# A minibinder against the RQC P-site tRNA stabilizing factor

The binder covered a helical face of the RQC P-site tRNA stabilizing factor from Acidobacteriota, a neighbouring strand and turn, and part of a long C-terminal loop. All structures and binding effects described here were computed, not measured.

Target sequence: MRLDLFLKATRLIARRTLAQKFCDAGMVSVNNSAAKSSREIKAGDKIEIKKGNRLTKVSVTQVPDKKQVSRQDAVNLYKIISEEVLHEDAPFEINLAAGEHNSEKADF

Starting binder, a four-helix protein of 75 residues: SREEKKREVLRLLAKIYEELKKENEGEPEDIFYDAADSFFKRYEDEELSSVLLEMLVKYSPEMLIKLVEKAYKAQ

In silico complex, binder last:
């Protein structure tokens, strides 16, 4: 099963288009290597997913025979190895007005 | 400029997010990612898509929802 379909079926990334975008951005790794959305997933694979400030690592328990899996059955397809919430820098606001006195840092 | 593109992305995404919120009763994070998915399908602009993807990579959904809500009120 393709990585993007596995991510959707497990609801680790519930939309296939987003799963593809995250893989293209290098935010999904399989066995410690950035993986394309087309990567074939096998039982025993370790998947690491970065979504914003959240880092989730899972081990694949089984690959489903079908693309649609109930929420209750989806959790049986993998085991959570770790979950980390990375610290974000202090929240800062985007200047929504086109302004000449933008923040001097421009760290957006 | 890149800054102007960020503002445009937030304004466009805010409209989609608020539309989906009115139509759905899901969790805000789920609705937000649905809005982002719809953005990528609706706007086939590589630069806007690149800007949105950068935001999704850098910021939590909680932060982005706050920005989107501010953008909606500011229009």
């Amino acid at each position: 099963m393709r990585l993007d379909l596995f991510l959707k079926a497990t609801r680790l990334i519930a939309r296939r288009t987003l799963a593809q975008k995250f893989c293209d951005a290098g935010m999904v790794s399989v066995n410690n290597s950035a993986a394309k959305s087309s990567r074939e997933i096998k039982a025993g694979d370790k998947i690491e997913i970065k979504k914003g400030n959240r880092l989730t690592k899972v081990s694949v328990t089984q690959v489903p025979d079908k693309k649609q899996v109930s929420r209750q059955d989806a959790v049986n397809l993998y085991k959570i190895i770790s979950e980390e919430v990375l610290h974000e820098d202090a929240p800062f606001e985007i200047n929504l007005a086109a302004g000449e006195h933008n923040s001097e840092k421009a760290d957006f | 400029s890149r800054e102007e593109k960020k503002r445009e992305v937030l304004r466009l995404l805010a409209k989609i997010y608020e539309e989906l919120k009115k139509e759905n009763e899901g969790e805000p994070e789920d609705i937000f990612y649905d809005a982002a998915d719809s953005f990528f399908k609706r706007y086939e602009d590589e630069e806007l898509s690149s800007v949105l993807l950068e935001m999704l990579v850098k910021y939590s959904p909680e932060m982005l929802i706050k920005l989107v809500e501010k953008a909606y009120k500011a229009q």

Initially, binder helices 2 and 3 lay against target R15, L18, K21, F22 and M27, while helices 1, 3 and 4 met the target loop, including F92, I94 and L96. All mutations were in the binder, and each mutant was compared with the parent sequence, meaning the best design up to that point.

## Helix 2 and the target's helical face

Relative to the parent sequence, A36→K showed a large predicted loss of affinity. The alanine, in helix 2, had only grazed target L18, and the mutant could not be placed reliably on the target. A long, charged side chain may have fitted poorly beside that leucine.

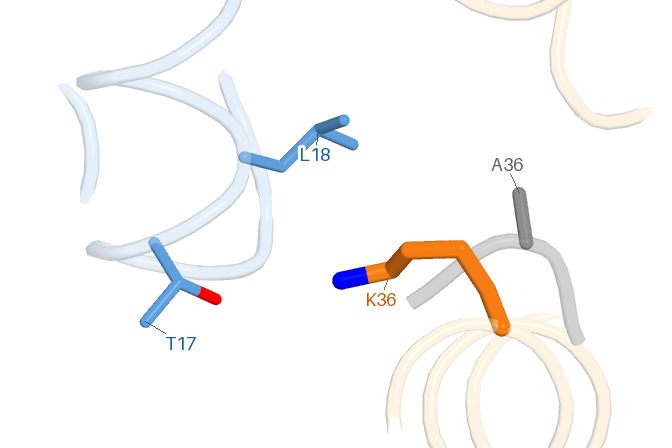
A36→K near target T17 and L18, with the old side chain gray, the new one orange and target residues blue. Dashes in these pictures mark polar contacts in a single prediction; the text goes by what most predictions agree on, which may be fewer bonds.

According to the prediction, A36→P/D37→E made the binder much worse at holding the target. Binder D37 had rested against target R15 and L18, but again no dependable binding mode emerged. Proline could have distorted helix 2, although the longer acid was not tested separately.

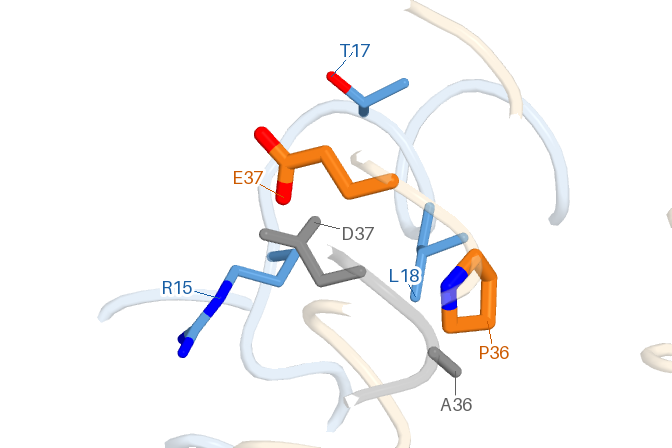
A36→P/D37→E with target R15, T17 and L18.

## Contacts along the C-terminal loop

L67→Q was expected to improve binding greatly, and the mutant became the parent sequence. In helix 4, the leucine had contacted target I94, whereas the glutamine lay against F92. The complex rearranged: binder L10 reached target F92, binder M55 met target I94, and binder E29 formed a salt bridge with target K51. The polar substitution probably helped by letting the loop settle against other hydrophobic side chains.

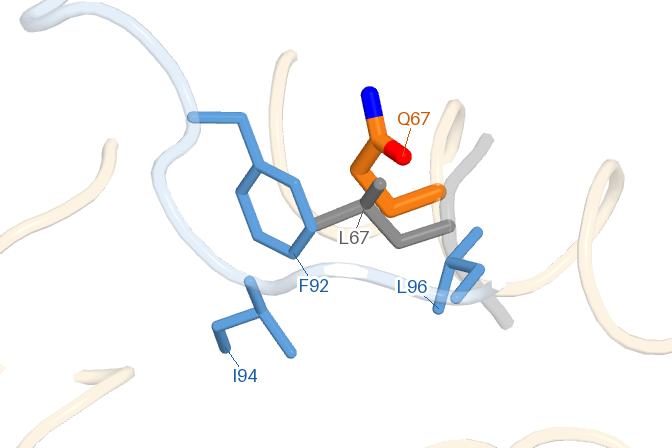
L67→Q with target F92, I94 and L96.

The K6→R/Q67→L change hurt predicted binding. Position 6, in helix 1, lost its hold on target I94, and the restored leucine returned from F92 to I94. The pose shifted and the newly acquired contacts of binder L10, E29 and M55 disappeared, suggesting that the reversion was largely responsible.

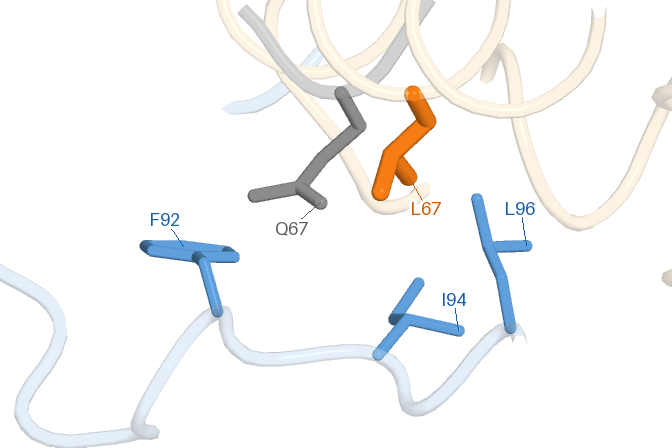
Q67→L with target F92, I94 and L96.

With K70→A, the complex was predicted to form about as readily as before. Shortening this helix 4 side chain left only a faint contact with target L96, so the lysine's packing there appeared dispensable in this parent, which was retained.

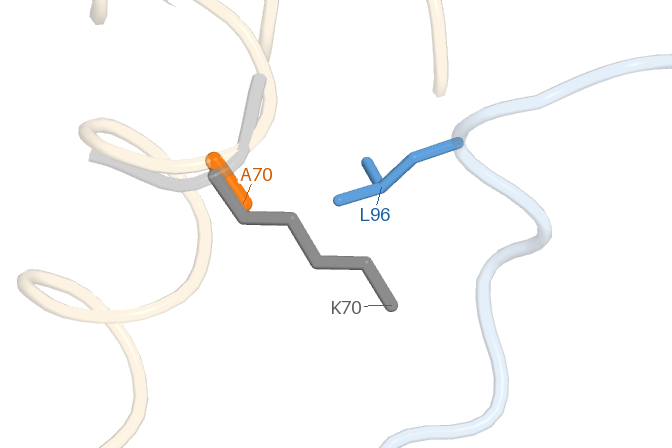
K70→A with target L96.

In the model, K6→R/K58→Q seemed not to matter for binding. Arginine preserved the contact with target I94. The glutamine, in helix 3, gave up a salt bridge to target E93 and merely brushed G52, suggesting that this ion pair contributed little.

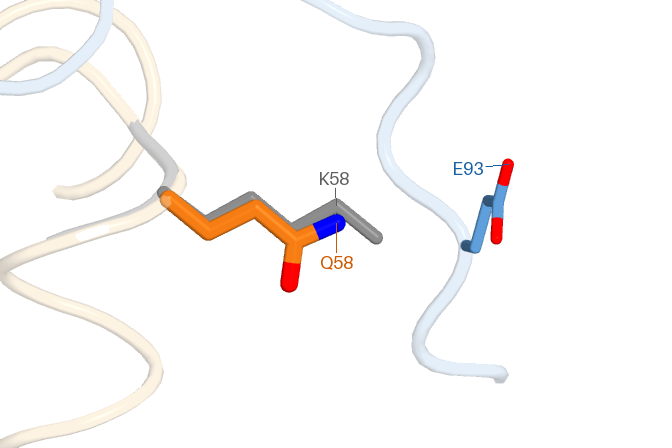
K58→Q with target E93.

## The helical face and its coupling to the loop

Compared with the parent sequence, Y33→D/L53→I showed a predicted gain in affinity, and both mutations were carried forward. In helix 2, the tyrosine had contacted target L18, F22 and K51; the aspartate lay against R15 and L18. In helix 3, position 53 kept target K21 and exchanged A25 for F22.

Binder D30 also gained a salt bridge to target R71, binder A36 packed against target L18, and binder D37 hydrogen-bonded to target T17. Binder E29 released target K51, and binder S60 and M63 left target D89. A small acid plausibly suited this basic patch and let helix 2 seat differently, but neither mutation could be credited alone.

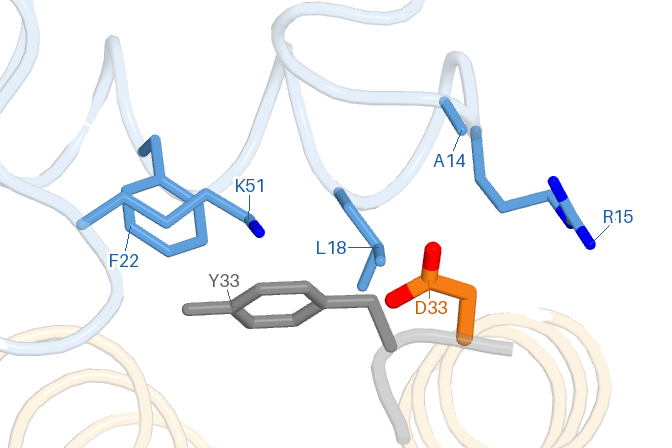
Y33→D with target A14, R15, L18, F22 and K51.

The prediction indicated that K6→I/K70→A left the binder far worse at holding the target. The isoleucine spread across target F92, E93 and I94, while the alanine lost L96. The pose moved, separating binder D30, A36 and I53 from target R71, L18 and F22, respectively. Added loop contact apparently came at the expense of the helical face.

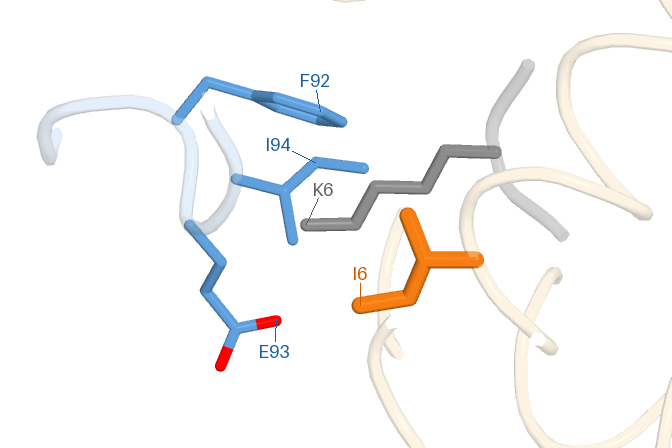
K6→I with target F92, E93 and I94.

F40→M/Y59→W was expected to weaken binding severely. In helix 2, methionine kept the phenylalanine's contact with target K21 but lost L18. In the loop after helix 3, tryptophan covered more of the target loop and moved a hydrogen bond from the backbone of E93 to that of A90. Binder A36, D37 and I53 lost contacts on the helical face, which the larger ring evidently could not offset.

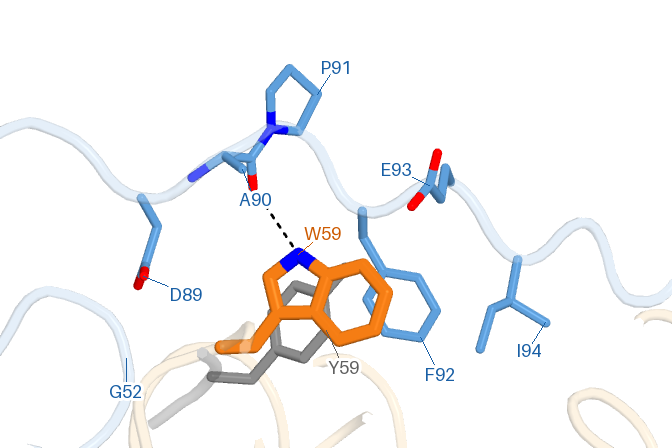
Y59→W with target A90, F92, E93 and I94.

## Helices 1 and 3

The R11→K change was neutral for predicted binding. This helix 1 arginine had only skimmed target L96, and the lysine made no persistent contact, consistent with a peripheral position.

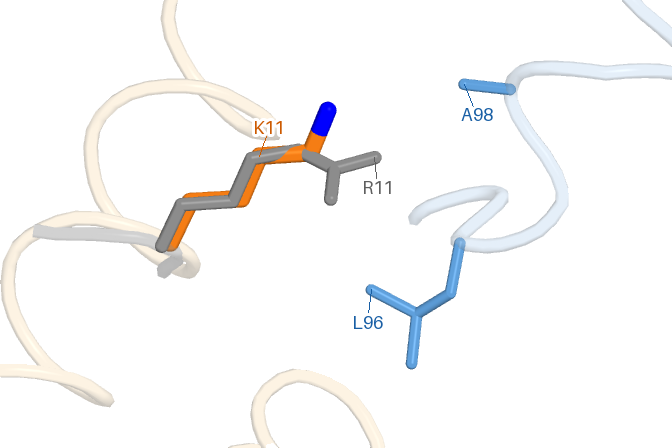
R11→K with target L96 and A98.

With K6→I/K58→H, the complex was computed to form about as readily as the parent's. Position 6 moved from target I94 to F92, and the histidine traded the E93 salt bridge for packing against E88, A90 and P91. In a shifted pose, binder R2 and V51 replaced binder L10 and Y59 on target F92. The loop thus seemed to accept alternative arrangements, and isoleucine at position 6 was not invariably harmful.

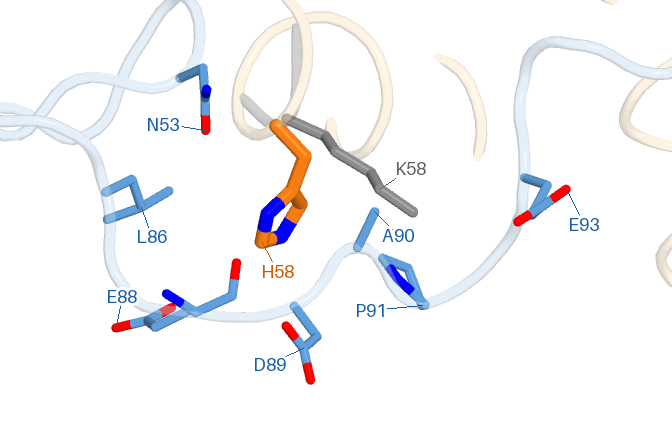
K58→H with target E88, A90, P91 and E93.

Computationally, I53→Y/L56→I appeared to hurt binding badly. The tyrosine hydrogen-bonded to the backbone of target A25 but lost F22. Position 56 kept F22 but lost its main-chain hydrogen bond with target G52, and neighbouring binder V57 lost both target F22 and its main-chain bond with N53. Extra bulk or β-branching may have disturbed the close fit of helix 3.

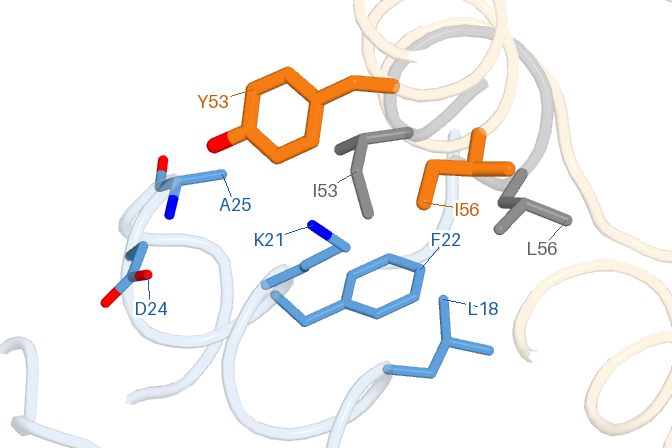
I53→Y/L56→I with target L18, K21, F22 and A25.

## Side chains near target F92 and I94

Against the parent sequence, M55→L showed essentially no change in predicted affinity. Packing between this helix 3 residue and target I94 dwindled to a light touch, perhaps tolerated because binder K6 and L10 also covered that isoleucine.

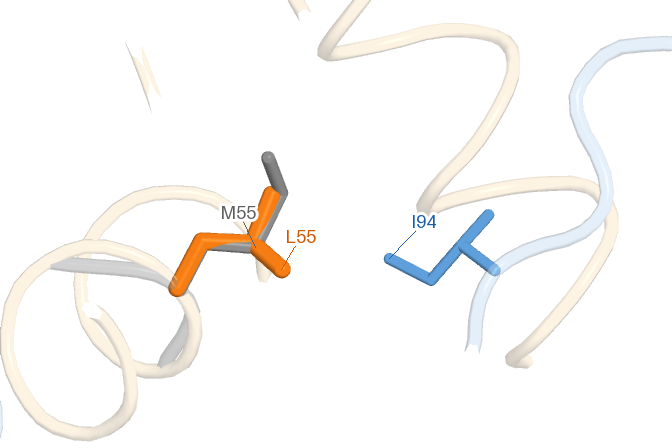
M55→L with target I94.

According to the calculation, L64→M made the binder neither better nor worse at holding the target. Both hydrophobic side chains only just reached target F92 from helix 4, leaving the interface much as it was.

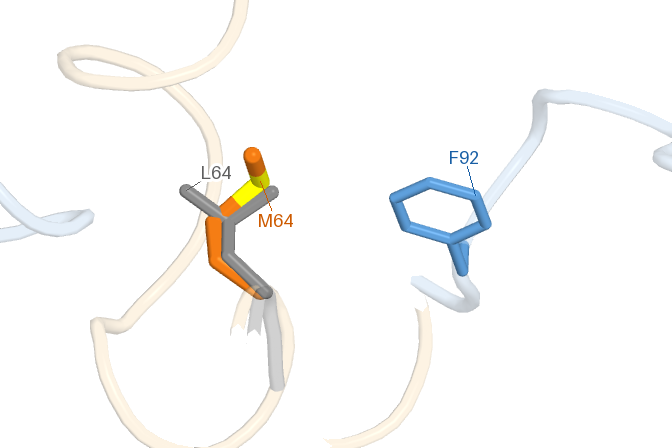
L64→M with target F92.

## The end of helix 3 and the adjoining loop

V57→I/K58→Q was expected to weaken binding. The valine had fitted among target F22, M27 and K50; the isoleucine contacted A25 and M27, and its main-chain hydrogen bond moved from N53 to G52. The glutamine lost target E93, and binder D30, A36 and D37 lost their partners. Since K58→Q had been tolerated in an earlier background, the enlargement at position 57 was the likelier cause.

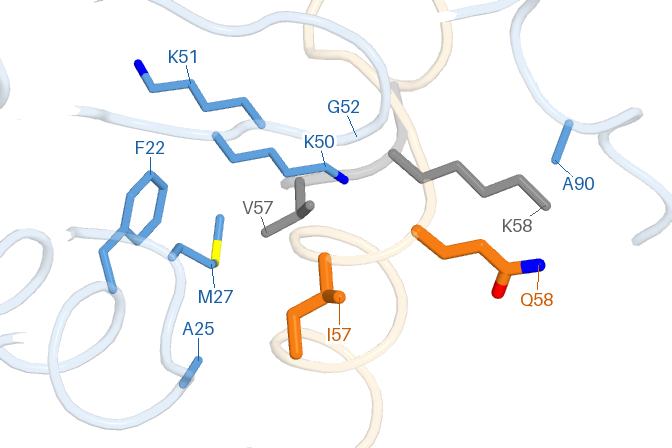
V57→I/K58→Q with target F22, A25, M27, K50 and G52.

The K58→F/Y59→F change had little effect on modelled binding. Position 58 exchanged its salt bridge for contact with target H87. Position 59 stayed on target F92 but no longer hydrogen-bonded to the E93 backbone. Neither polar interaction appeared essential, although the new packing may have compensated.

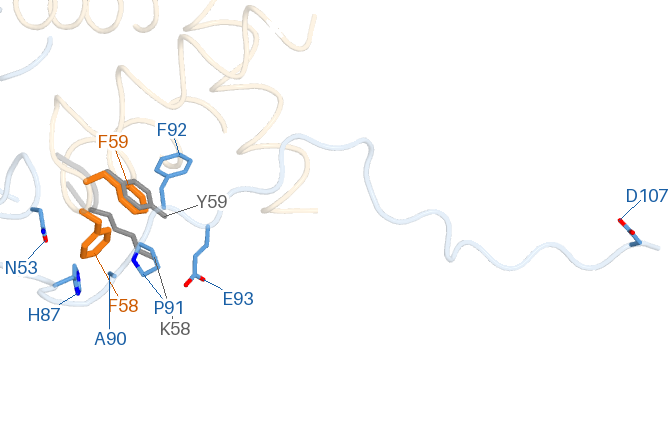
K58→F/Y59→F with target H87, F92 and E93.

## Helices 1 and 3 at the loop and around target F22

With R7→L, the complex was predicted to form less readily. The arginine had lain against target N95 and hydrogen-bonded to its backbone; leucine, unable to make that bond, turned to I94 and L96. Binder I53 and V57 both left target F22, suggesting that the arginine helped keep the whole interface aligned.

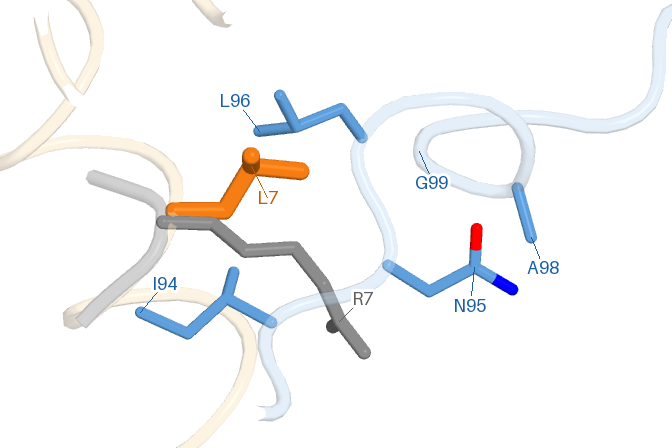
R7→L with target I94, N95 and L96.

In the model, K6→E seemed to hurt binding severely. The glutamate still contacted target I94, but the pose shifted and binder D30, A36 and I53 lost target R71, L18 and F22. The local packing did not explain this, although repulsion from the acidic target loop was plausible.

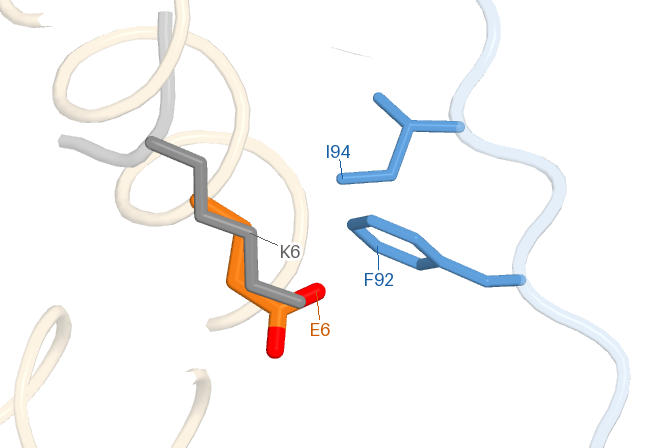
K6→E with target F92 and I94.

Relative to the parent sequence, K6→L/V57→Y showed a large predicted loss of affinity. Leucine retained target I94. The tyrosine kept M27 but lost F22 and K50, and its main-chain bond switched from N53 to G52. Binder D30, A36 and D37 again lost their contacts. The resemblance to the V57→I mutant suggested crowding at position 57, though K6→L may have contributed.

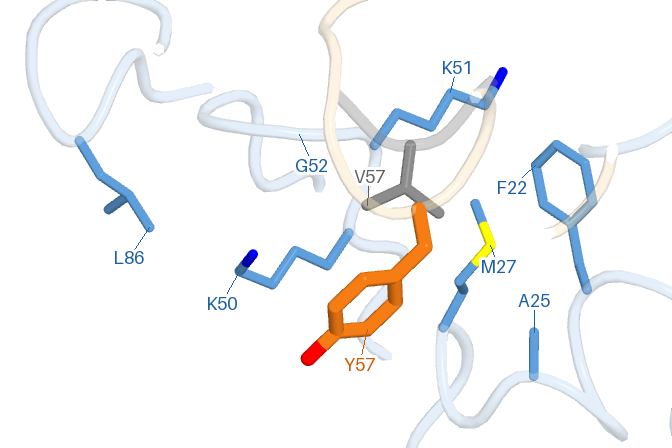
V57→Y with target F22, M27, K50 and G52.

## Requirements of the target surface

The best design carried Y33→D/L53→I/L67→Q. It was predicted to bind far better than the starting design, with a confidently modelled interface.

Final sequence: SREEKKREVLRLLAKIYEELKKENEGEPEDIFDDAADSFFKRYEDEELSSVLIEMLVKYSPEMLIKQVEKAYKAQ

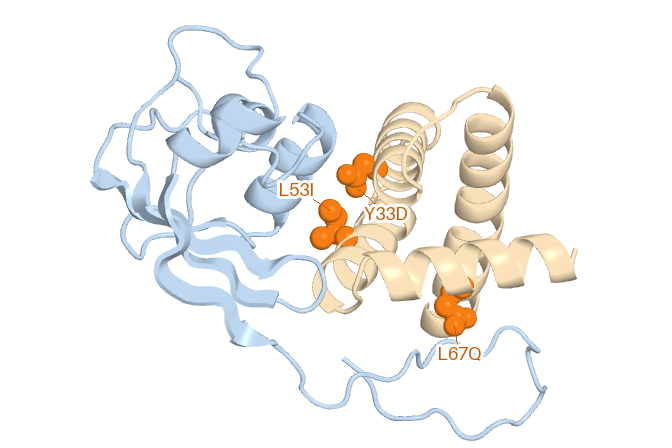
The final complex, with the target pale blue, the binder pale orange and side chains differing from the start as orange spheres.

The predictions favored an acidic helix 2, with binder D30, D33, D34 and D37 facing target R15, T17 and R71. Beside these, a small residue at binder position 36 and phenylalanine at 40 covered target L18. Aliphatic binder I53, L56 and V57 gathered around target F22, with the latter two also bonding through their main chain to target G52 and N53.

Along the target loop, the predictions favored glutamine over leucine at binder position 67, and arginine over leucine at 7. Binder L10 and an aromatic ring at 59 covered target F92, and a basic residue at binder position 6 suited the surroundings of target I94. Binder positions 11, 55, 58 and 64 tolerated the substitutions tried.

The changes to avoid were lysine at position 36, glutamate at 6 and, on evidence from double mutants only, proline at 36, larger residues at 53 or 57, and the F40→M/Y59→W pair. New loop contacts did not improve predicted binding when packing on target L18 and F22 was sacrificed.